Mutating a helical minibinder against a Jannaschia lipoprotein

The starting design was a 67-residue minibinder that laid two helices against an ABC-type transport auxiliary lipoprotein component domain-containing protein from Jannaschia. All structures and binding outcomes described here were computed, not measured.

Target sequence: MTLTFSRLLLPLALTLSACGQTQYFAPPPVTTDLRVNVRAATVQVNEVSIPEYAVNQEIPIQQADGSLTTDTDRLWADLPDRAMQAALARHLNTITDARVAAEPWPLSGFPEVELSIFVEDMIVRANGTLSLTGTYAIKSETGRDRIQTFDLAAPVVDLASYPAILAAHEAAWLQLAEAVARDL

Starting binder: SAREQALRDFIEEVRIITRNFLEMVEYAVRKGYKGEELRAALQEAQTKFERQFKHALRGFIFQLRNN

The predicted pose of the binder on its target:
Amino acid sequence: MTLTFSRLLLPLALTLSACGQTQYFAPPPVTTDLRVNVRAATVQVNEVSIPEYAVNQEIPIQQADGSLTTDTDRLWADLPDRAMQAALARHLNTITDARVAAEPWPLSGFPEVELSIFVEDMIVRANGTLSLTGTYAIKSETGRDRIQTFDLAAPVVDLASYPAILAAHEAAWLQLAEAVARDL
Amino acid sequence: SAREQALRDFIEEVRIITRNFLEMVEYAVRKGYKGEELRAALQEAQTKFERQFKHALRGFIFQLRNN
Repeated sequence: MTLTFSRLLLPLALTLSACGQTQYFAPPPVTTDLRVNVRAATVQVNEVSIPEYAVNQEIPIQQADGSLTTDTDRLWADLPDRAMQAALARHLNTITDARVAAEPWPLSGFPEVELSIFVEDMIVRANGTLSLTGTYAIKSETGRDRIQTFDLAAPVVDLASYPAILAAHEAAWLQLAEAVARDL
Repeated sequence: SAREQALRDFIEEVRIITRNFLEMVEYAVRKGYKGEELRAALQEAQTKFERQFKHALRGFIFQLRNN
């Protein structure tokens, strides 16, 4: 008799779990007071390279054992490489006096500077930080070409909160834009 | 429709990519590039076009699969 109720409750519990709604998260807008006059008049932000573990709509989160896990019901609203590229272009337009646009170049003529971003790690760490590491390259028609490494981190104020996780991404992307702006 | 919008977006992106390619070719010719310099400039233009077109096509195919 008790097994009959347990069998009924088990299927009901499974259906309730399967009825979960997919949620989509976009990074919130963030601002900075940083303003930099730069030598470049125009800057193209090329396609951002992100490792395969972080390039999909699922958001990998590092566990205490070092494994990366995802939640298929809590997704990026847009692909993270596209979101990062757009965010960098937006931040650089705000921070610098250059005209900045994502590839393909929308204005006539050629961009004076091409900015390429090669992300090595973009990981929500078990210690409550978003780690952002990699290399950026500045290809300049009028100045020297430059390659710089970056090793940035932003706090995730609440690891159980996907809005907080996405905010940490935008904060780290802003730090990168600030570093690039000082190097343009 | 979402599919029609995806098509319009793809066409516009290809228009921009093609214009940019032609501007690079025109620039190289008008600057008087010759020999290896001309070959390198045209090869760079071709490489950028192919990469950008591949990216645009992937985005279009992604949208068609999801709509």

The binder's first helix followed a target loop. Binder E13, I16 and I17 rested on target P104, binder R19, N20 and E23 hydrogen-bonded to the loop's backbone, and binder M24 and Y27 covered target F110. On the second helix, K48, R51, Q52 and H55 faced the target's glutamates E114, E103 and E47. Each step mutated the binder and was compared with the reference, the best design up to then.

1. E13->S/H55->S ranked far higher than the start and became the reference. In the first helix, E13 had packed on target P104; in the second, H55 had packed against and hydrogen-bonded to target E47. The serines only grazed these residues, S55 also brushing target R82. A smaller side chain may have let the helices settle better, but the lost contacts did not explain the gain.

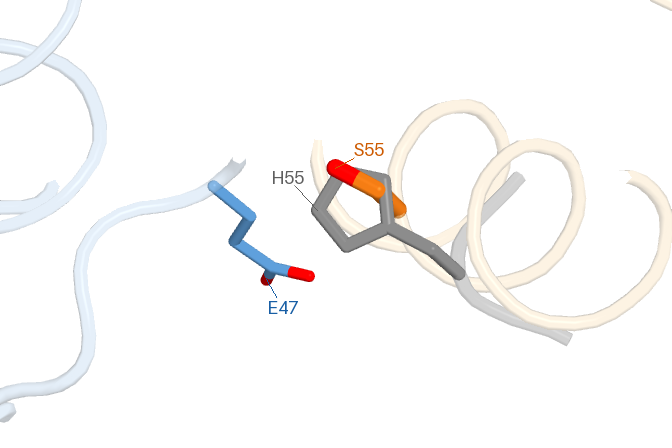
H55->S beside target E47, with the old side chain gray, the new one orange and the target blue. Dashes in these pictures mark polar contacts in a single prediction; the text counts only contacts that most of the models share.

2. R19->N/F62->A was predicted to be very harmful, and the model could no longer place the binder reliably. R19 had hydrogen-bonded to the backbone of target W105, P106 and L107, while F62, in the second helix, had lain on target Q57, D78 and L79. Asparagine lacks arginine's reach and alanine lacks a ring, so either loss could have been responsible.

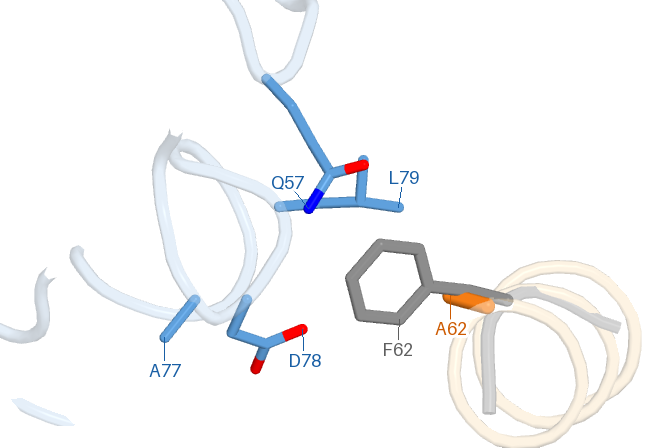
F62->A overlaid on the earlier pose, near target Q57, A77, D78 and L79.

3. I16->T/F62->L also ranked far lower, with no dependable binding mode. Threonine offered target P104 a smaller, more polar partner than I16 had. Leucine kept position 62 hydrophobic but gave up the flat face that had covered target Q57, D78 and L79. The two effects could not be separated.

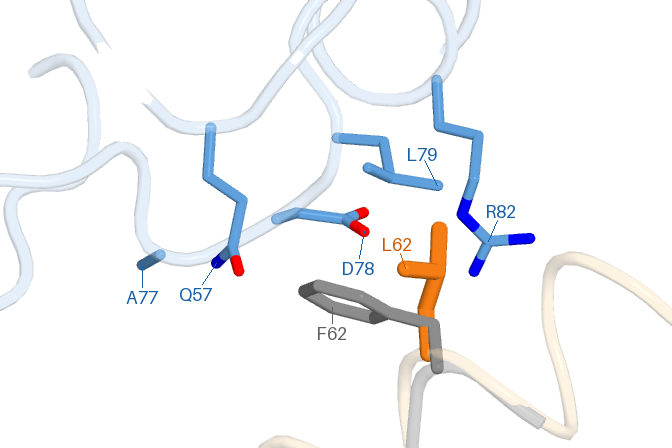
F62->L superimposed on the earlier pose, with target Q57, A77, D78, L79 and R82.

4. T18->I/N67->Q made the binder more likely to bind, by the model, and both mutations were kept. Neither position, one in the first helix and one at the chain's end, made lasting contact with the target before or after. Isoleucine suits a helix better than threonine, so the benefit may have arisen within the binder.

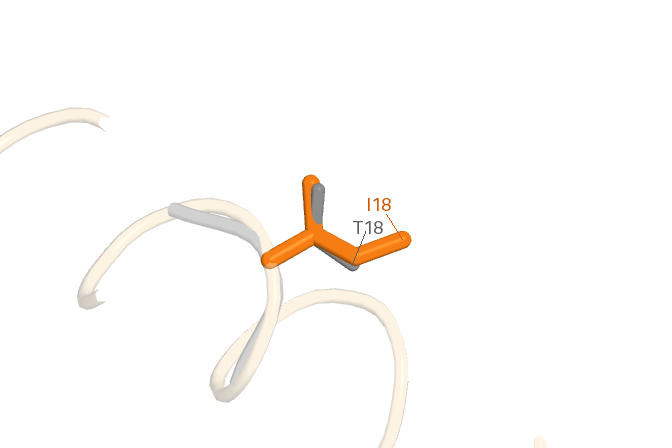
T18->I, with no target residue near enough to be drawn.

5. With E23->S/R51->Y, the design ranked far below the reference and had no trustworthy pose. Serine was probably too short to repeat the hydrogen bond from E23 to the backbone of target G109. Tyrosine, being neutral, could not replace the salt bridge from R51 to target E103.

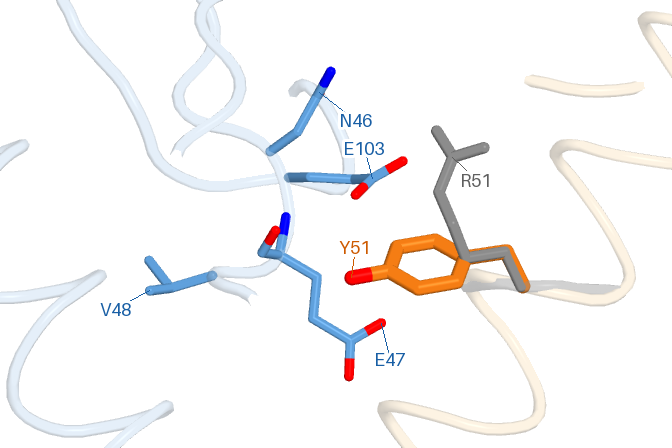
R51->Y laid onto the earlier pose, among target N46, E47, V48 and E103.

6. E23->R/K48->R left the binder much less likely to bind, by the model, and its placement uncertain. Position 48 stayed positive, although arginine might not have fitted the salt bridge K48 had made with target E114. The more drastic change was at 23, where a hydrogen-bond acceptor facing target G109 became a donor of opposite charge.

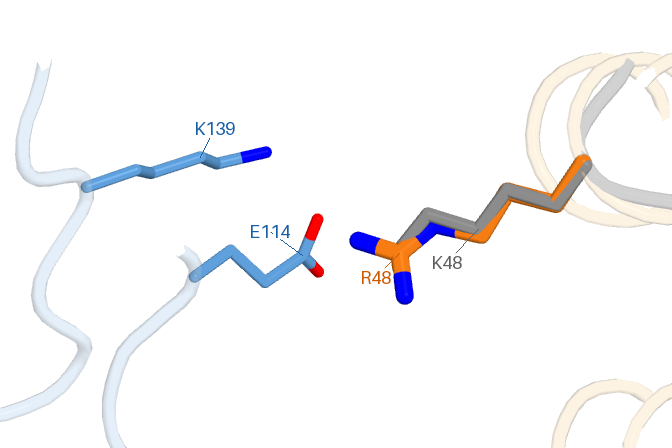
K48->R shown on the earlier pose, next to target E114 and K139.

7. K34->S/N66->Q was predicted to be harmless but brought no gain, so the reference stood. Position 34, in the binder's connecting loop, had no regular target contact with either residue. Near the end of the second helix, N66 had skimmed target Y24 and Q57, and the longer glutamine added only a faint touch on target A77.

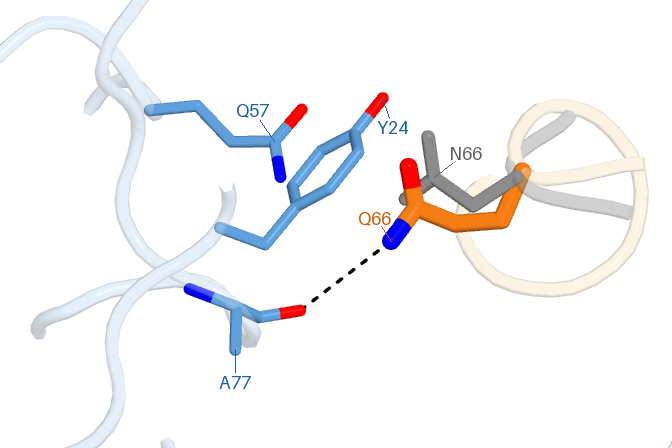
N66->Q near target Y24, Q57 and A77.

8. K48->Q/R58->Y ranked far lower, and no reliable complex emerged. K48 had paired with target E114, while R58, further along the second helix, had paired with target D81 and packed on target L79. Removing two positive charges from this acidic face was the likely cause.

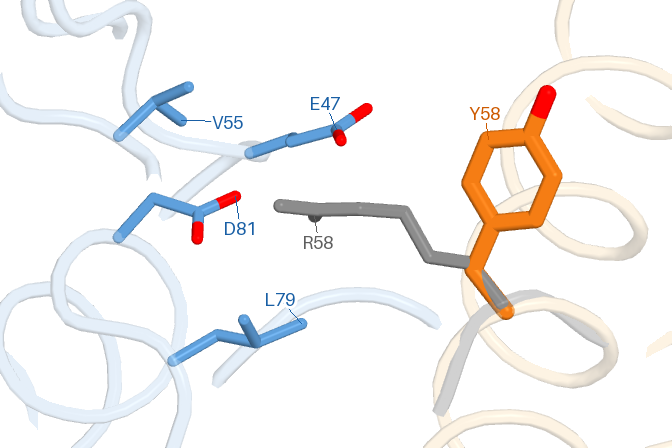
R58->Y placed on the earlier pose, with target E47, V55, L79 and D81.

9. G59->Y/N66->Q was predicted to be helpful and gave a new reference. Glycine, in the second helix, had scarcely reached target R82; tyrosine packed on it and hydrogen-bonded to target D78. Binder R58 meanwhile lost its packing on target L79. Q66 made the same faint contacts as in step 7, which suggested that the tyrosine supplied the gain by filling open space.

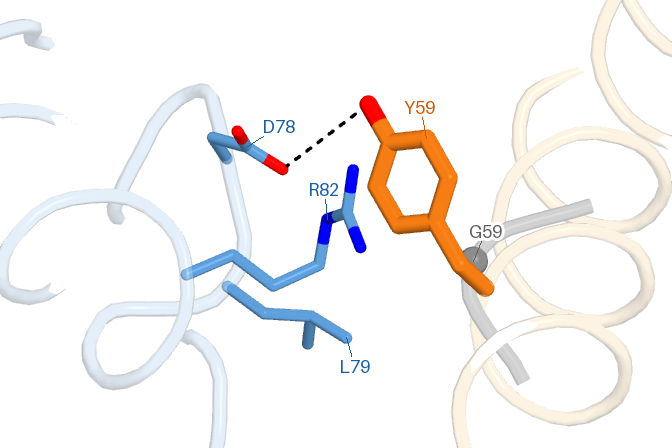
G59->Y beside target D78, L79 and R82.

10. R51->S/R58->K/F62->W ranked lower than the reference. S51 lost the salt bridge to target E103. K58, although still positive, kept neither of the bridges R58 had by then formed with target E47 and D81, perhaps for want of arginine's length and forked tip. W62 stayed on target Q57 and L79 but left D78, and binder Y59 gained packing on target L79.

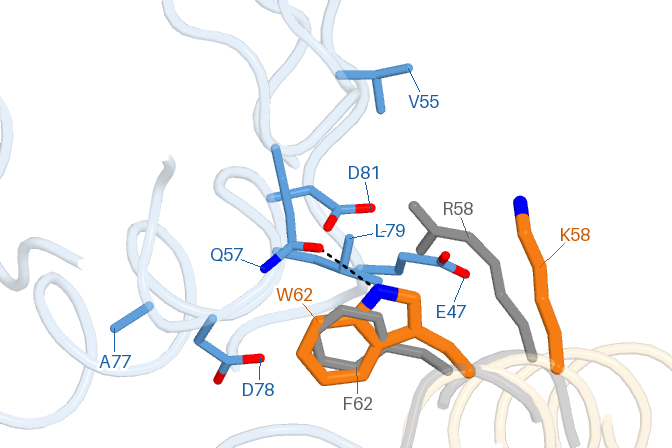
F62->W and R58->K with target E47, V55, Q57, A77, D78, L79 and D81.

11. The model judged R58->Y/Q66->Y very harmful. Y58 packed on target L79 in place of the salt bridges to target E47 and D81, and Y66 retained only a glancing contact with target Q57. Since position 66 had contributed little contact, the lost charge pairs seemed the likelier explanation.

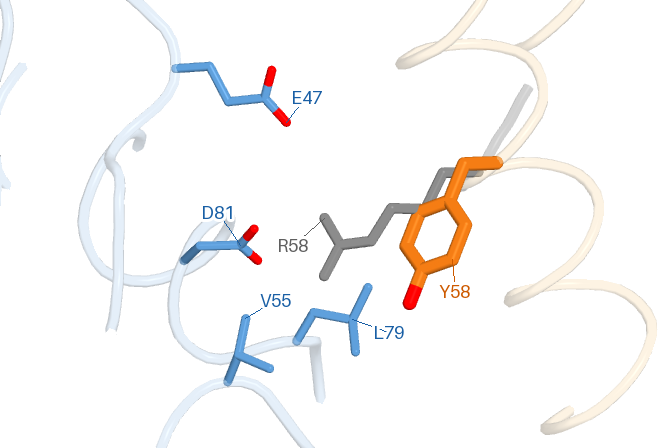
R58->Y among target E47, V55, L79 and D81.

12. E23->K/R51->M ranked far lower, without a credible pose. Lysine could not accept a hydrogen bond from the backbone of target G109, and methionine offered length but no charge to target E103. As in step 5, both contacts were changed together, so their shares of the loss remained unknown.

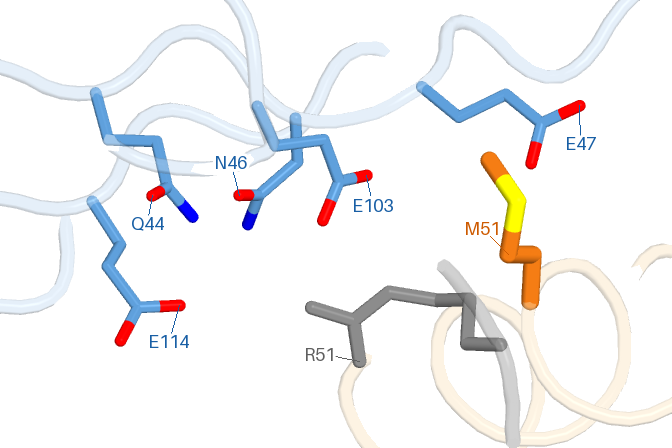
R51->M near target Q44, N46, E47, E103 and E114.

13. R19->D/R58->V/Q66->A was much less likely to bind, by the model, which found no convincing placement. Aspartate could not donate the hydrogen bonds R19 had made to the backbone of target W105, P106 and L107, and valine could not pair with target E47 or D81. Trimming the lightly engaged Q66 probably mattered less.

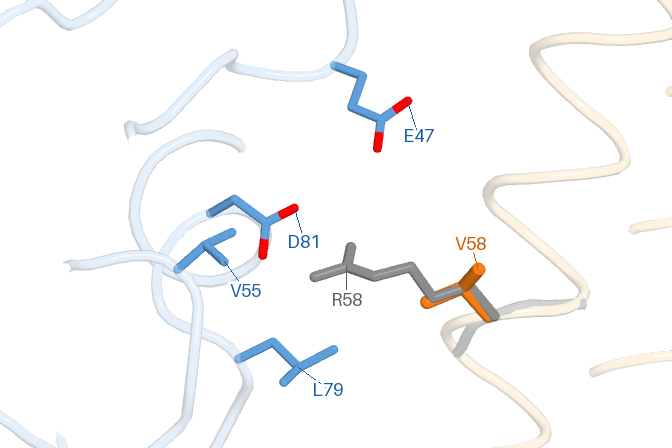
R58->V overlaid on the earlier pose, with target E47, V55, L79 and D81.

14. S13->E/N20->F/Q63->R ranked higher and became the reference. The restored E13 packed on target P104 and formed a salt bridge with target R82, where serine had held no lasting contact. F20 traded asparagine's hydrogen bond to the backbone of target W105 for packing on W105, F110 and P111, a patch well suited to an aromatic ring. Position 63, in the second helix, remained unengaged. Elsewhere, binder E23 gained packing on target F110, and binder S55 gained hydrogen bonds to target E47 and R82. No single mutation could be credited, though the return of E13 hinted that S55 had mattered more in step 1.

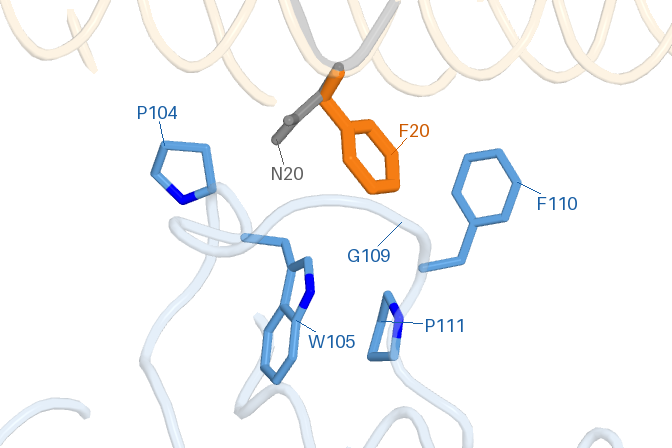
N20->F against target P104, W105, G109, F110 and P111.

15. Q52->E/S55->N was predicted to be harmful. E52 still packed on target E103 and P104, but replaced a hydrogen bond to E103 with a close approach of like charges. N55 packed on target E47 and kept the hydrogen bonds to E47 and, through the backbone, to target R82, but lost serine's other bond to R82. Repulsion and that lost bond were both plausible causes.

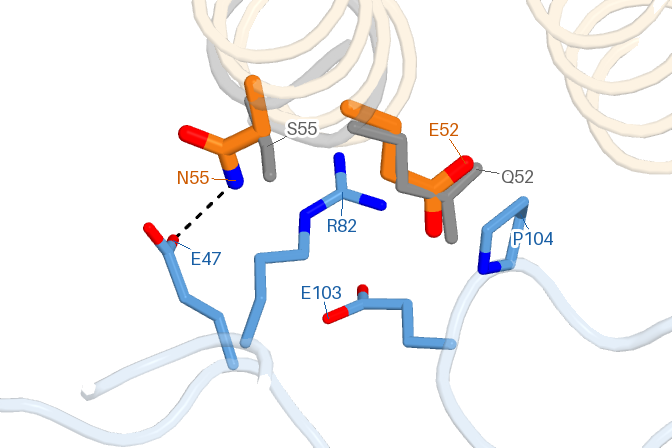
S55->N and Q52->E with target E47, R82, E103 and P104.

16. R19->K/R58->A ranked far lower. K19 merely brushed target L107 and S108, whereas arginine had hydrogen-bonded to the backbone of W105 and L107. A58 lost both salt bridges, to target E47 and D81. Positive charge alone did not preserve the contacts at 19, echoing position 58 in step 10.

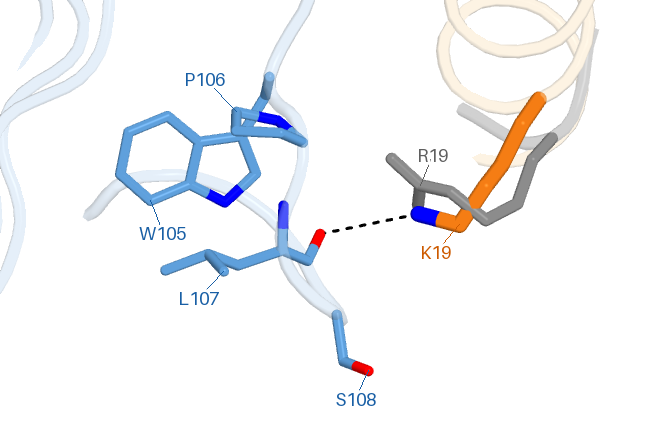
R19->K beside target W105, P106, L107 and S108.

The best design was that of step 14, which ranked far higher than the start and had a confidently predicted interface. It carried T18->I/N20->F/H55->S/G59->Y/Q63->R/N66->Q/N67->Q.

Final binder: SAREQALRDFIEEVRIIIRFFLEMVEYAVRKGYKGEELRAALQEAQTKFERQFKSALRYFIFRLRQQ

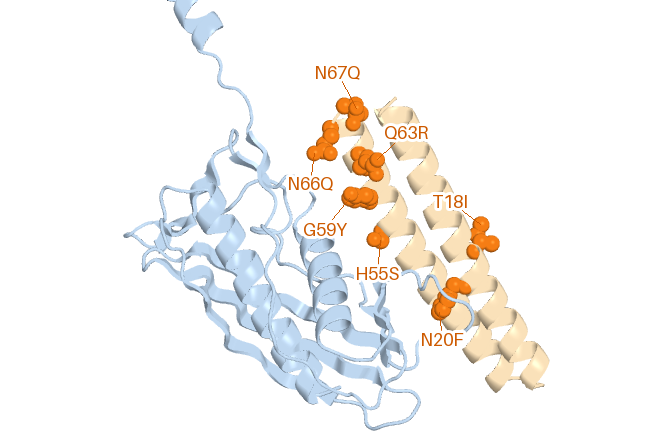
The whole final complex, with the target pale blue, the binder pale orange and side chains that differ from the start as orange spheres.

Because mutations always came in groups, the preferences at single positions are inferences. On the first helix, the predictions favored hydrophobic I16 and I17 over target P104, and F20, M24 and Y27 around target F110. They also favored binder R19 and E23 for hydrogen bonds to the target loop's backbone, with binder E13 accommodated beside target R82.

On the second helix, they favored positive side chains opposite the target's acids: K48 for E114, R51 for E103, and R58 for E47 and D81. Between these, neutral Q52 and small S55 supplied hydrogen bonds, while aromatic Y59 and F62 covered the target surface around D78, L79 and R82. The predictions weighed against removing those positive charges, substituting lysine for binder R19 or R58, shortening binder E23 or reversing its charge, replacing binder F62, and placing an acid beside target E103.